# Shaping an antibody interface with UPF0102 protein FD169_7

The target is UPF0102 protein FD169_7 from Bacillota: MNKQALGQRGEVLACDYLRSTGHHIVCTNYRTRRGEIDIIAIKDGVLTFVEVKYRTDLELGHPAEAITKSKLSKFRITVLEYLQQKEIPAFSDMKFDAITILEYPGQPPQLELFEHILGP

The starting antibody Fv, numbered sequentially along each chain: VH: QVQLVQSGAEVKKPGSSVKVSCKASGGSISDHTVSWVRQAPGQGLEWMGWIMPILRYTNYAQKFQGRVIITADESSNTAYMELNSLKSEDTAVYYCAKKEEVEVYIGGGRRSVFGFIWGQGTMVTVSS VL: DIVLTQTPLSLPVSLGDQASISCRSSQSLVTYDGNTFFHWYLQKPGQSPKLLIYKASNRASGVPDRFSGSGSGTDFTLKISRVEAEDLGVYFCSQDLLLKPLTFGAGTKLELK

Predicted structure:
């Protein structure tokens, strides 16, 4: 597999997880000049904005440790930009989650959901 | 079992301001939207605005734009609504309402869904 | 703004009567994933609104089965099969699609003849 296909593996695993829990994927890789949102999904009228972090080892720390205050600020701004789009889905509430994926060579991926990543 | 407890009744003169508090217990004030809704005596429910603390964003009904300030303070787990330049027409019960998990019966079983929980209300009387 | 038009505004009944309340929305209340965010509340004097029916047809915990909600899209109905004294009060329809103002019907006062 080329680097592009391997680079997308985290998002594929995260989308599969979200679908398995009843979410419908609205879009992936929403980007603006100020930031990006890896996955936007909806379930039960709740629009969920998801950050995906993928690591193959813990040398750079646990994947959840890559979620910094600066990245959360950019994520928040990008959510606000998305919500100003003319043709967004109708919804009743929002969630702001992260999915971390740790995949050691030769082992199944370890996926963890972190809810409510935008504070408090 | 999130509960919202509001500050006590107030009697105010025209031209003054009021600040009503809404303290959450059993959960966070900041994790979902908080709305303020008022009800004049014998009248219906009137939305004043909401705060999305997660997004650091507020939205006010046009009627109240410029007179209302809605805030949330995570350290005290409390939301606030301040209404300025009070008139007699502002005499009402003021409610906070927060999106939270509530139980309903769906498909023969109980499920947690997001719905509003309401504070007990705060009577504000504006009179000469 | 999404306008909710509630009829009737006053509904005099005798105990044991069937009651029916209607609410019409100026636009569809269905979310992208097919859920309808339309609700019924009961408010008794001196109390905050209490949720009765969630998503048009689902009773809140503790609500008797004599209450039923129906409808989809823009037209909704609340029915009480046999009115009891504890059912008297003001009924509001509401919608809570986000980014739009939270809006309510004008209310229906259920009262004894």
């Amino acid at each position: 597999m080329n680097k592009q296909a391997l680079g997308q593996r985290g998002e594929v695993l995260a989308c599969d997880y979200l679908r398995s829990t009843g979410h419908h994927i609205v879009c992936t890789n929403y980007r603006t000049r100020r930031g990006e949102i890896d996955i936007i999904a909806i379930k039960d009228g709740v629009l969920t904005f998801v950050e995906v972090k993928y690591r193959t080892d813990l040398e750079l720390g646990h994947p959840a440790e890559a979620i910094t205050k600066s990245k959360l600020s950019k994520f928040r701004i990008t959510v606000l930009e998305y919500l100003q789009q003319k043709e967004i889905p109708a919804f009743s509430d929002m969630k702001f989650d992260a999915i971390t994926i740790l995949e050691y060579p030769g082992q199944p991926p370890q996926l963890e959901l972190f809810e409510h990543i935008l504070g408090p | 079992q999130v509960q919202l407890v509001q500050s006590g009744a107030e009697v105010k003169k025209p031209g003054s301001s009021v600040k009503v508090s809404c303290k959450a217990s059993g959960g966070s004030i900041s994790d979902h939207t908080v709305s303020w809704v008022r009800q004049a005596p014998g009248q219906g429910l009137e939305w004043m605005g909401w705060i999305m603390p997660i997004l650091r964003y507020t939205n006010y009904a046009q009627k109240f734009q410029g007179r209302v300030i809605i805030t949330a303070d995570e350290s005290s787990n409390t939301a606030y609504m301040e209404l300025n330049s009070l008139k007699s027409e502002d005499t009402a019960v003021y409610y906070c309402a927060k999106k939270e998990e509530v139980e309903v019966y769906i498909g023969g079983g109980r499920r947690s869904v997001f719905g509003f929980i309401w504070g007990q209300g705060t009577m504000v009387t504006v009179s000469s | 703004d999404i306008v909710l038009t509630q009829t009737p505004l006053s509904l005099p009944v005798s105990l044991g009567d069937q009651a029916s309340i209607s609410c019409r929305s100026s636009q569809s209340l269905v979310t992208y994933d097919g859920n309808t965010f339309f609700h019924w509340y009961l408010q008794k004097p001196g109390q905050s609104p209490k949720l009765l029916i969630y998503k048009a047809s689902n009773r809140a915990s503790g609500v008797p089965d004599r209450f039923s909600g129906s409808g989809s899209g823009t037209d909704f109905t609340l029915k009480i099969s046999r009115v009891e004294a504890e059912d008297l009060g003001v009924y509001f329809c509401s919608q809570d699609l986000l980014l739009k103002p939270l809006t309510f019907g004008a209310g229906t006062k259920l009262e004894l003849k």

All structures and binding effects here are computed, not measured, and may be mistaken.

## The light-chain loops and CDR-H1

Problem: Does binding get worse or better with light D33G and light D96G together?

Solution: Much worse, by prediction, so the starting design remains the reference. In CDR-L1, light D33 packs against target I42 and D44 and hydrogen-bonds to the backbone of target D44 and G45. In CDR-L3, light D96 hydrogen-bonds to target S92. The candidate has no reliable pose. Glycine removes both side chains and may make the loops too flexible, but neither mutation can be blamed alone.

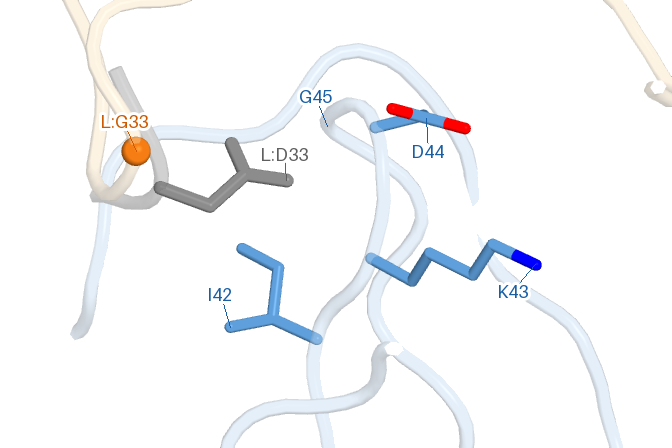
Light D33G beside target I42, K43, D44 and G45, with the old side chain gray, the new one orange and the target's residues blue. Dashes in these pictures mark polar contacts in a single prediction; the discussion ignores those that don't recur across predictions.

Problem: Would heavy S28N be preferred over the reference?

Solution: No; neither is predicted to bind better, and the reference stays. Neither serine nor asparagine makes lasting contact with the target from this CDR-H1 position. Elsewhere, the salt bridge between heavy R111 and target D44 disappears at no evident cost.

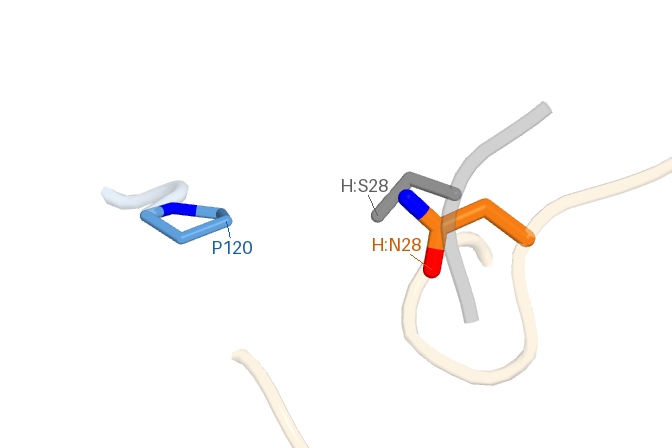
Heavy S28N, shown with target P120.

Problem: What do light V30Y and light D96H do to the interaction?

Solution: Nothing notable; the modelled interaction holds, and neither is kept. Light position 30, in CDR-L1, only grazes target A90 with either residue. Light H96 retains the backbone hydrogen bond to target S92 but loses the side-chain one, and heavy H32 loses its bond to target D93. Aspartate thus seems dispensable at light 96, at least in this pairing.

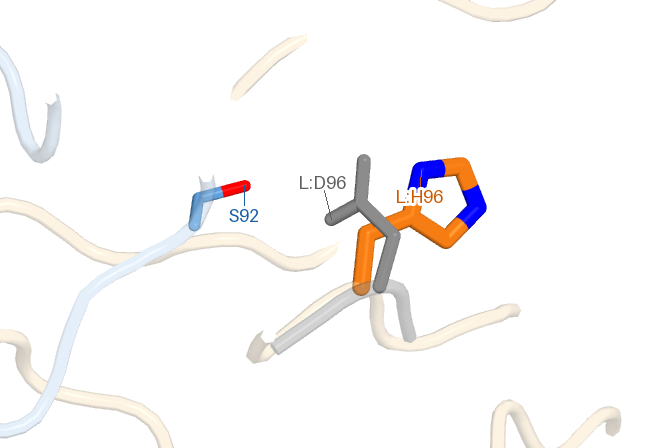
Light D96H beside target S92.

Problem: Is binding weaker or stronger with light F37L and light L98I?

Solution: Most likely far weaker, and both are dropped. In CDR-L1, light F37 rests on target D44, G45 and S92. In CDR-L3, light L98 lies along target F91 through M94, with a backbone-to-backbone hydrogen bond to F91. No dependable pose emerges for the candidate. Isoleucine branches next to the backbone and might disturb that pairing, though the change at light 37 could equally be responsible.

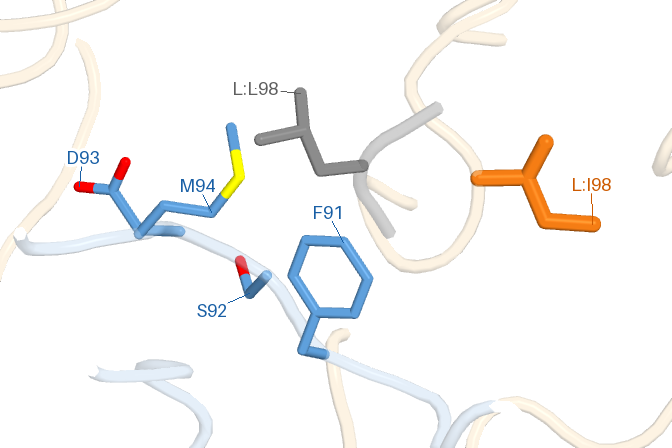
Light L98I, laid onto the reference pose, with target F91, S92, D93 and M94.

Problem: Would heavy S30W engage the target better than the reference?

Solution: Yes, it is predicted to bind better and becomes the reference. The serine in CDR-H1 has no steady contact, whereas tryptophan packs on target P120 at the end of the chain. Aromatic rings sit well against proline, which plausibly explains the gain. Heavy F114 in CDR-H3 also picks up contact with target V46.

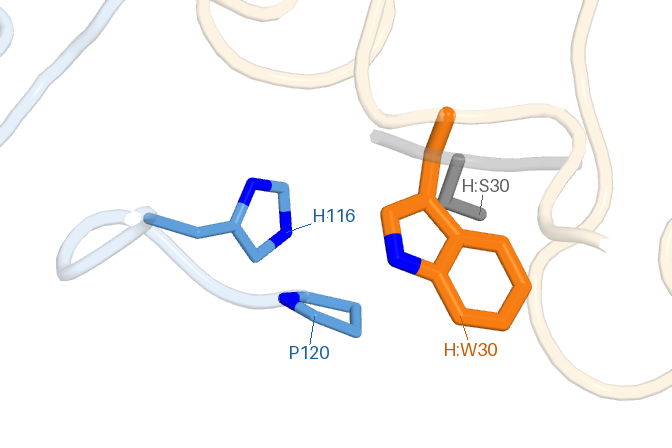
Heavy S30W with target H116 and P120.

## CDR-H2 and the flanking light-chain contacts

Problem: Say what heavy M52Y and light Y32L do to the interaction.

Solution: They tighten it in the prediction, and both are carried forward. Heavy M52 packs only on target M94. Tyrosine covers target F96 as well and hydrogen-bonds to target D93 and the M94 backbone, suiting a strand that offers both nonpolar and polar groups. In CDR-L1, light L32 trades contact with target V26 for H24, while keeping the packing on target I42 and P89 and the backbone bond to A90. The heavy-chain contacts look the likelier source of the gain, but the pair does not prove it.

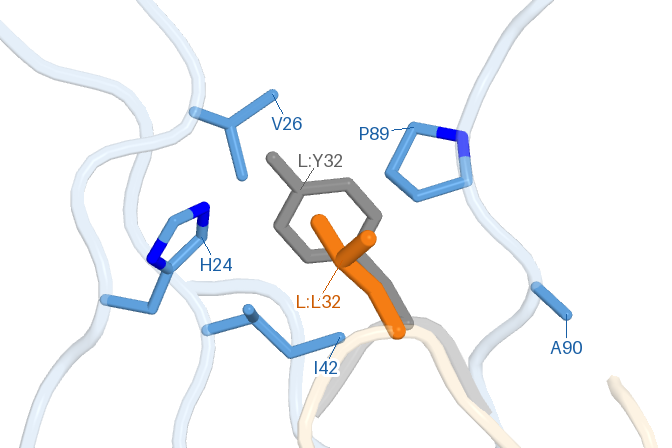
Light Y32L among target H24, V26, I42, P89 and A90.

Problem: Does binding worsen or improve with heavy Y57F and light L98M?

Solution: Most likely neither, so the reference stands. Either ring at heavy 57 packs on L80 in the target's helix. Light M98 keeps the backbone bond to target F91 and the packing on F91, S92 and M94, though it no longer touches D93. Both mutations largely preserve the nonpolar contact.

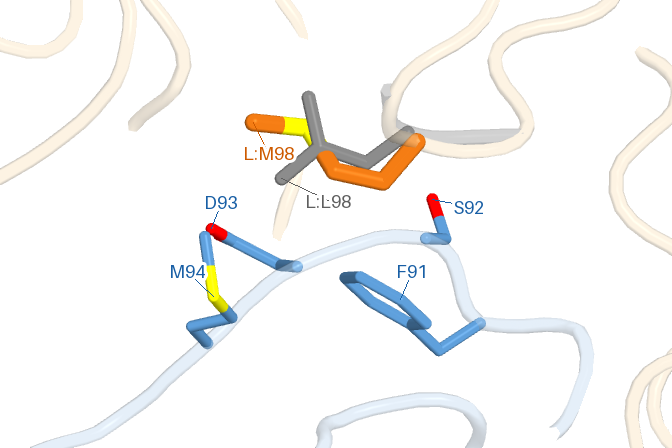
Light L98M alongside target F91, S92, D93 and M94.

Problem: Is heavy I54V preferable to the reference?

Solution: No; predicted binding is about equal, and isoleucine stays. Valine keeps the backbone hydrogen bond to target R76 and the packing on target F96 and L118. The shorter side chain no longer reaches target G119, a contact that appears to matter little.

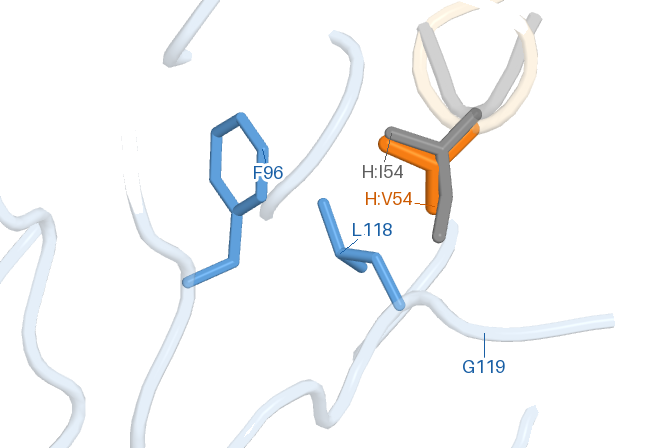
Heavy I54V with target F96, L118 and G119.

Problem: What does heavy Y57F do on its own?

Solution: Nothing notable; the computed interaction holds, and tyrosine stays. Phenylalanine packs on target L80 just as tyrosine does. The ring seems sufficient against this nonpolar side chain, with no evident need for a hydroxyl.

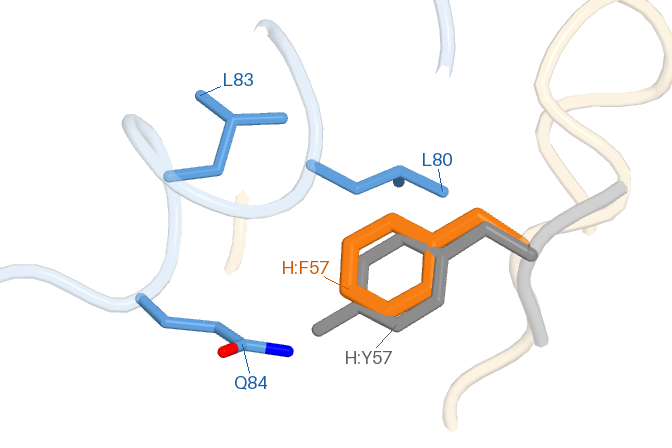
Heavy Y57F near target L80, L83 and Q84.

## CDR-H3 and CDR-L3

Problem: Does binding get worse or better with heavy S112T?

Solution: Most likely neither, and the reference is unchanged. The CDR-H3 serine only brushes target D44, and threonine makes no lasting contact. Heavy I54 also slips away from target F96 without apparent penalty. Heavy 112 seems peripheral to the interface.

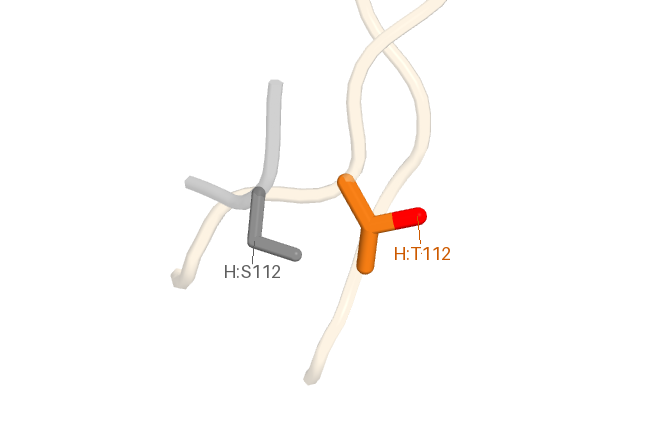
Heavy S112T, with no target residue close enough to be drawn.

Problem: Would light L98M alone be preferred over the reference?

Solution: No; neither is expected to bind better, so leucine remains. Again, methionine gives up target D93 but keeps the other packing and the backbone bond to target F91. A flexible, unbranched side chain appears to accommodate this backbone pairing as well as leucine does.

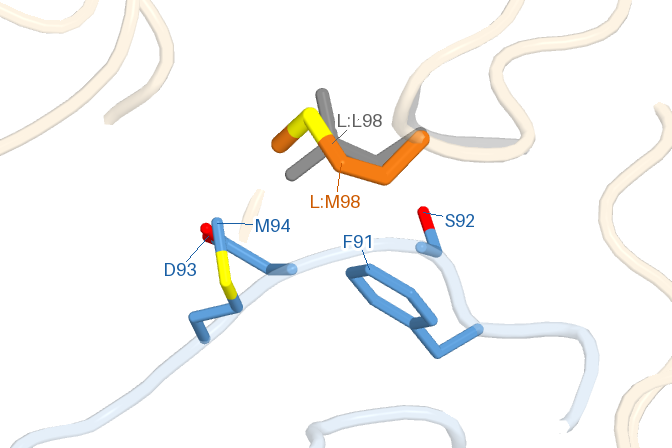
Light L98M against target F91, S92, D93 and M94.

## CDR-L1 and the heavy-chain loops

Problem: Say what light F37M does to the interaction.

Solution: It is predicted to tighten it, giving a new reference. Phenylalanine touches target D44, G45 and S92, while methionine touches only S92, so added contact cannot explain the gain. A slimmer side chain may fit more easily beside the target's D44–G45 loop. Size alone is an uncertain guide, since leucine here belongs to the much poorer candidate with light L98I.

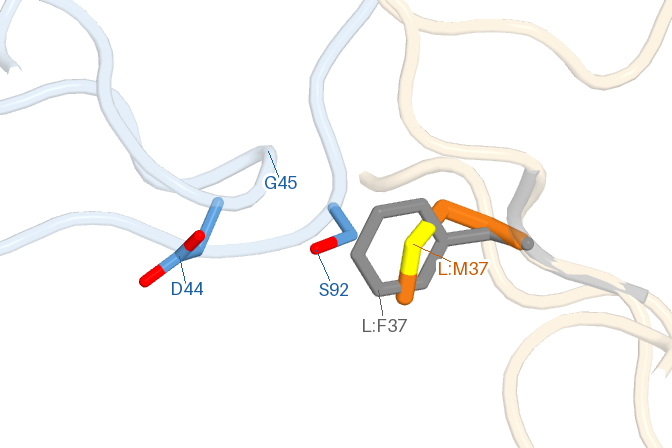
Light F37M with target D44, G45 and S92.

Problem: Is binding worse or better with heavy Y52F and light L32Y?

Solution: Most likely neither, and neither is adopted. Heavy F52 still packs on target M94 and F96 but cannot hydrogen-bond to target D93 or the M94 backbone. Light Y32 regains target V26 and keeps the contacts with target I42, P89 and A90. This hints that the ring at heavy 52 matters more than its hydroxyl, although the mutations could be offsetting each other.

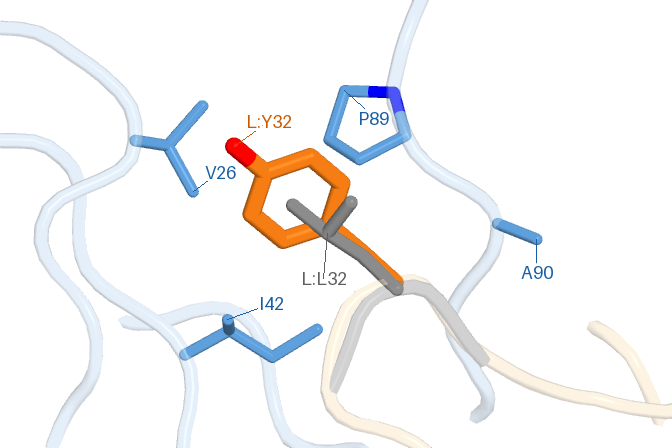
Light L32Y near target V26, I42, P89 and A90.

Problem: Would heavy D31T with light L29V be preferred over the reference?

Solution: Yes, the candidate is predicted to bind better, and both mutations are kept. Neither position, in CDR-H1 and CDR-L1 respectively, makes steady contact with the target before or after, so contacts do not explain the result. Both sit next to contacting residues and might influence loop shape, but their effects cannot be separated.

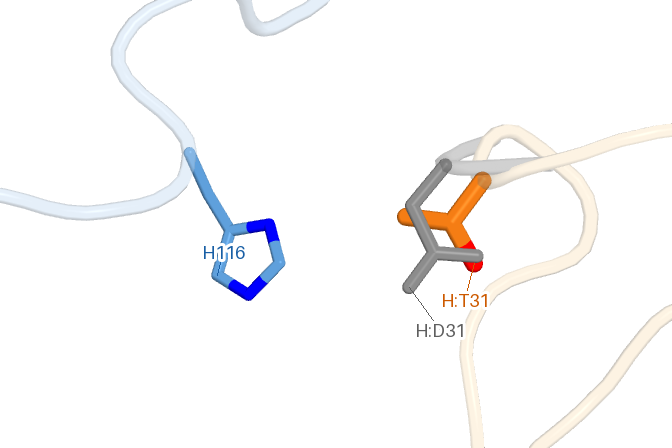
Heavy D31T, shown with target H116.

## The whole interface

The best design carries heavy S30W, D31T and M52Y with light L29V, Y32L and F37M. It has a confidently modelled interface and is predicted to bind far better than the start.

Its sequence is: VH: QVQLVQSGAEVKKPGSSVKVSCKASGGSIWTHTVSWVRQAPGQGLEWMGWIYPILRYTNYAQKFQGRVIITADESSNTAYMELNSLKSEDTAVYYCAKKEEVEVYIGGGRRSVFGFIWGQGTMVTVSS VL: DIVLTQTPLSLPVSLGDQASISCRSSQSVVTLDGNTMFHWYLQKPGQSPKLLIYKASNRASGVPDRFSGSGSGTDFTLKISRVEAEDLGVYFCSQDLLLKPLTFGAGTKLELK

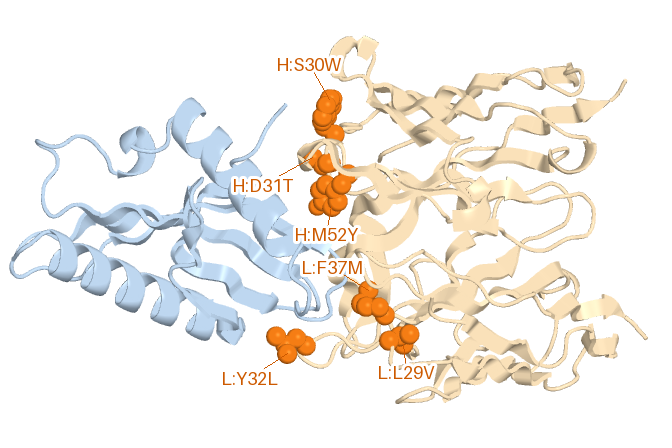
The final complex, with the target pale blue, the binder pale orange and the side chains that differ from the start as orange spheres.

On the heavy side, the predictions favor tryptophan at 30 against target P120 and an aromatic ring at 52 over target M94 and F96. Heavy 54 accepts isoleucine or valine beside target L118, with its backbone bonded to target R76. Heavy L55 and either tyrosine or phenylalanine at 57 cover the target's helix around L80. Heavy K99 and R111 pair with target D93 and D44 in the final model, though neither is varied here.

On the light side, the predictions favor keeping the backbone bonds from light 32 to target A90 and from light 98 to target F91. Leucine or tyrosine serves at 32, and leucine or methionine at 98. Methionine is preferred to phenylalanine at light 37, and light D33 is best left bonded to the target's D44–G45 backbone.

The combinations to avoid are glycine at both light 33 and 96, and light F37L with L98I. Overall, the predictions favor nonpolar side chains fitted to the target's nonpolar patches, with the backbone hydrogen bonds left intact.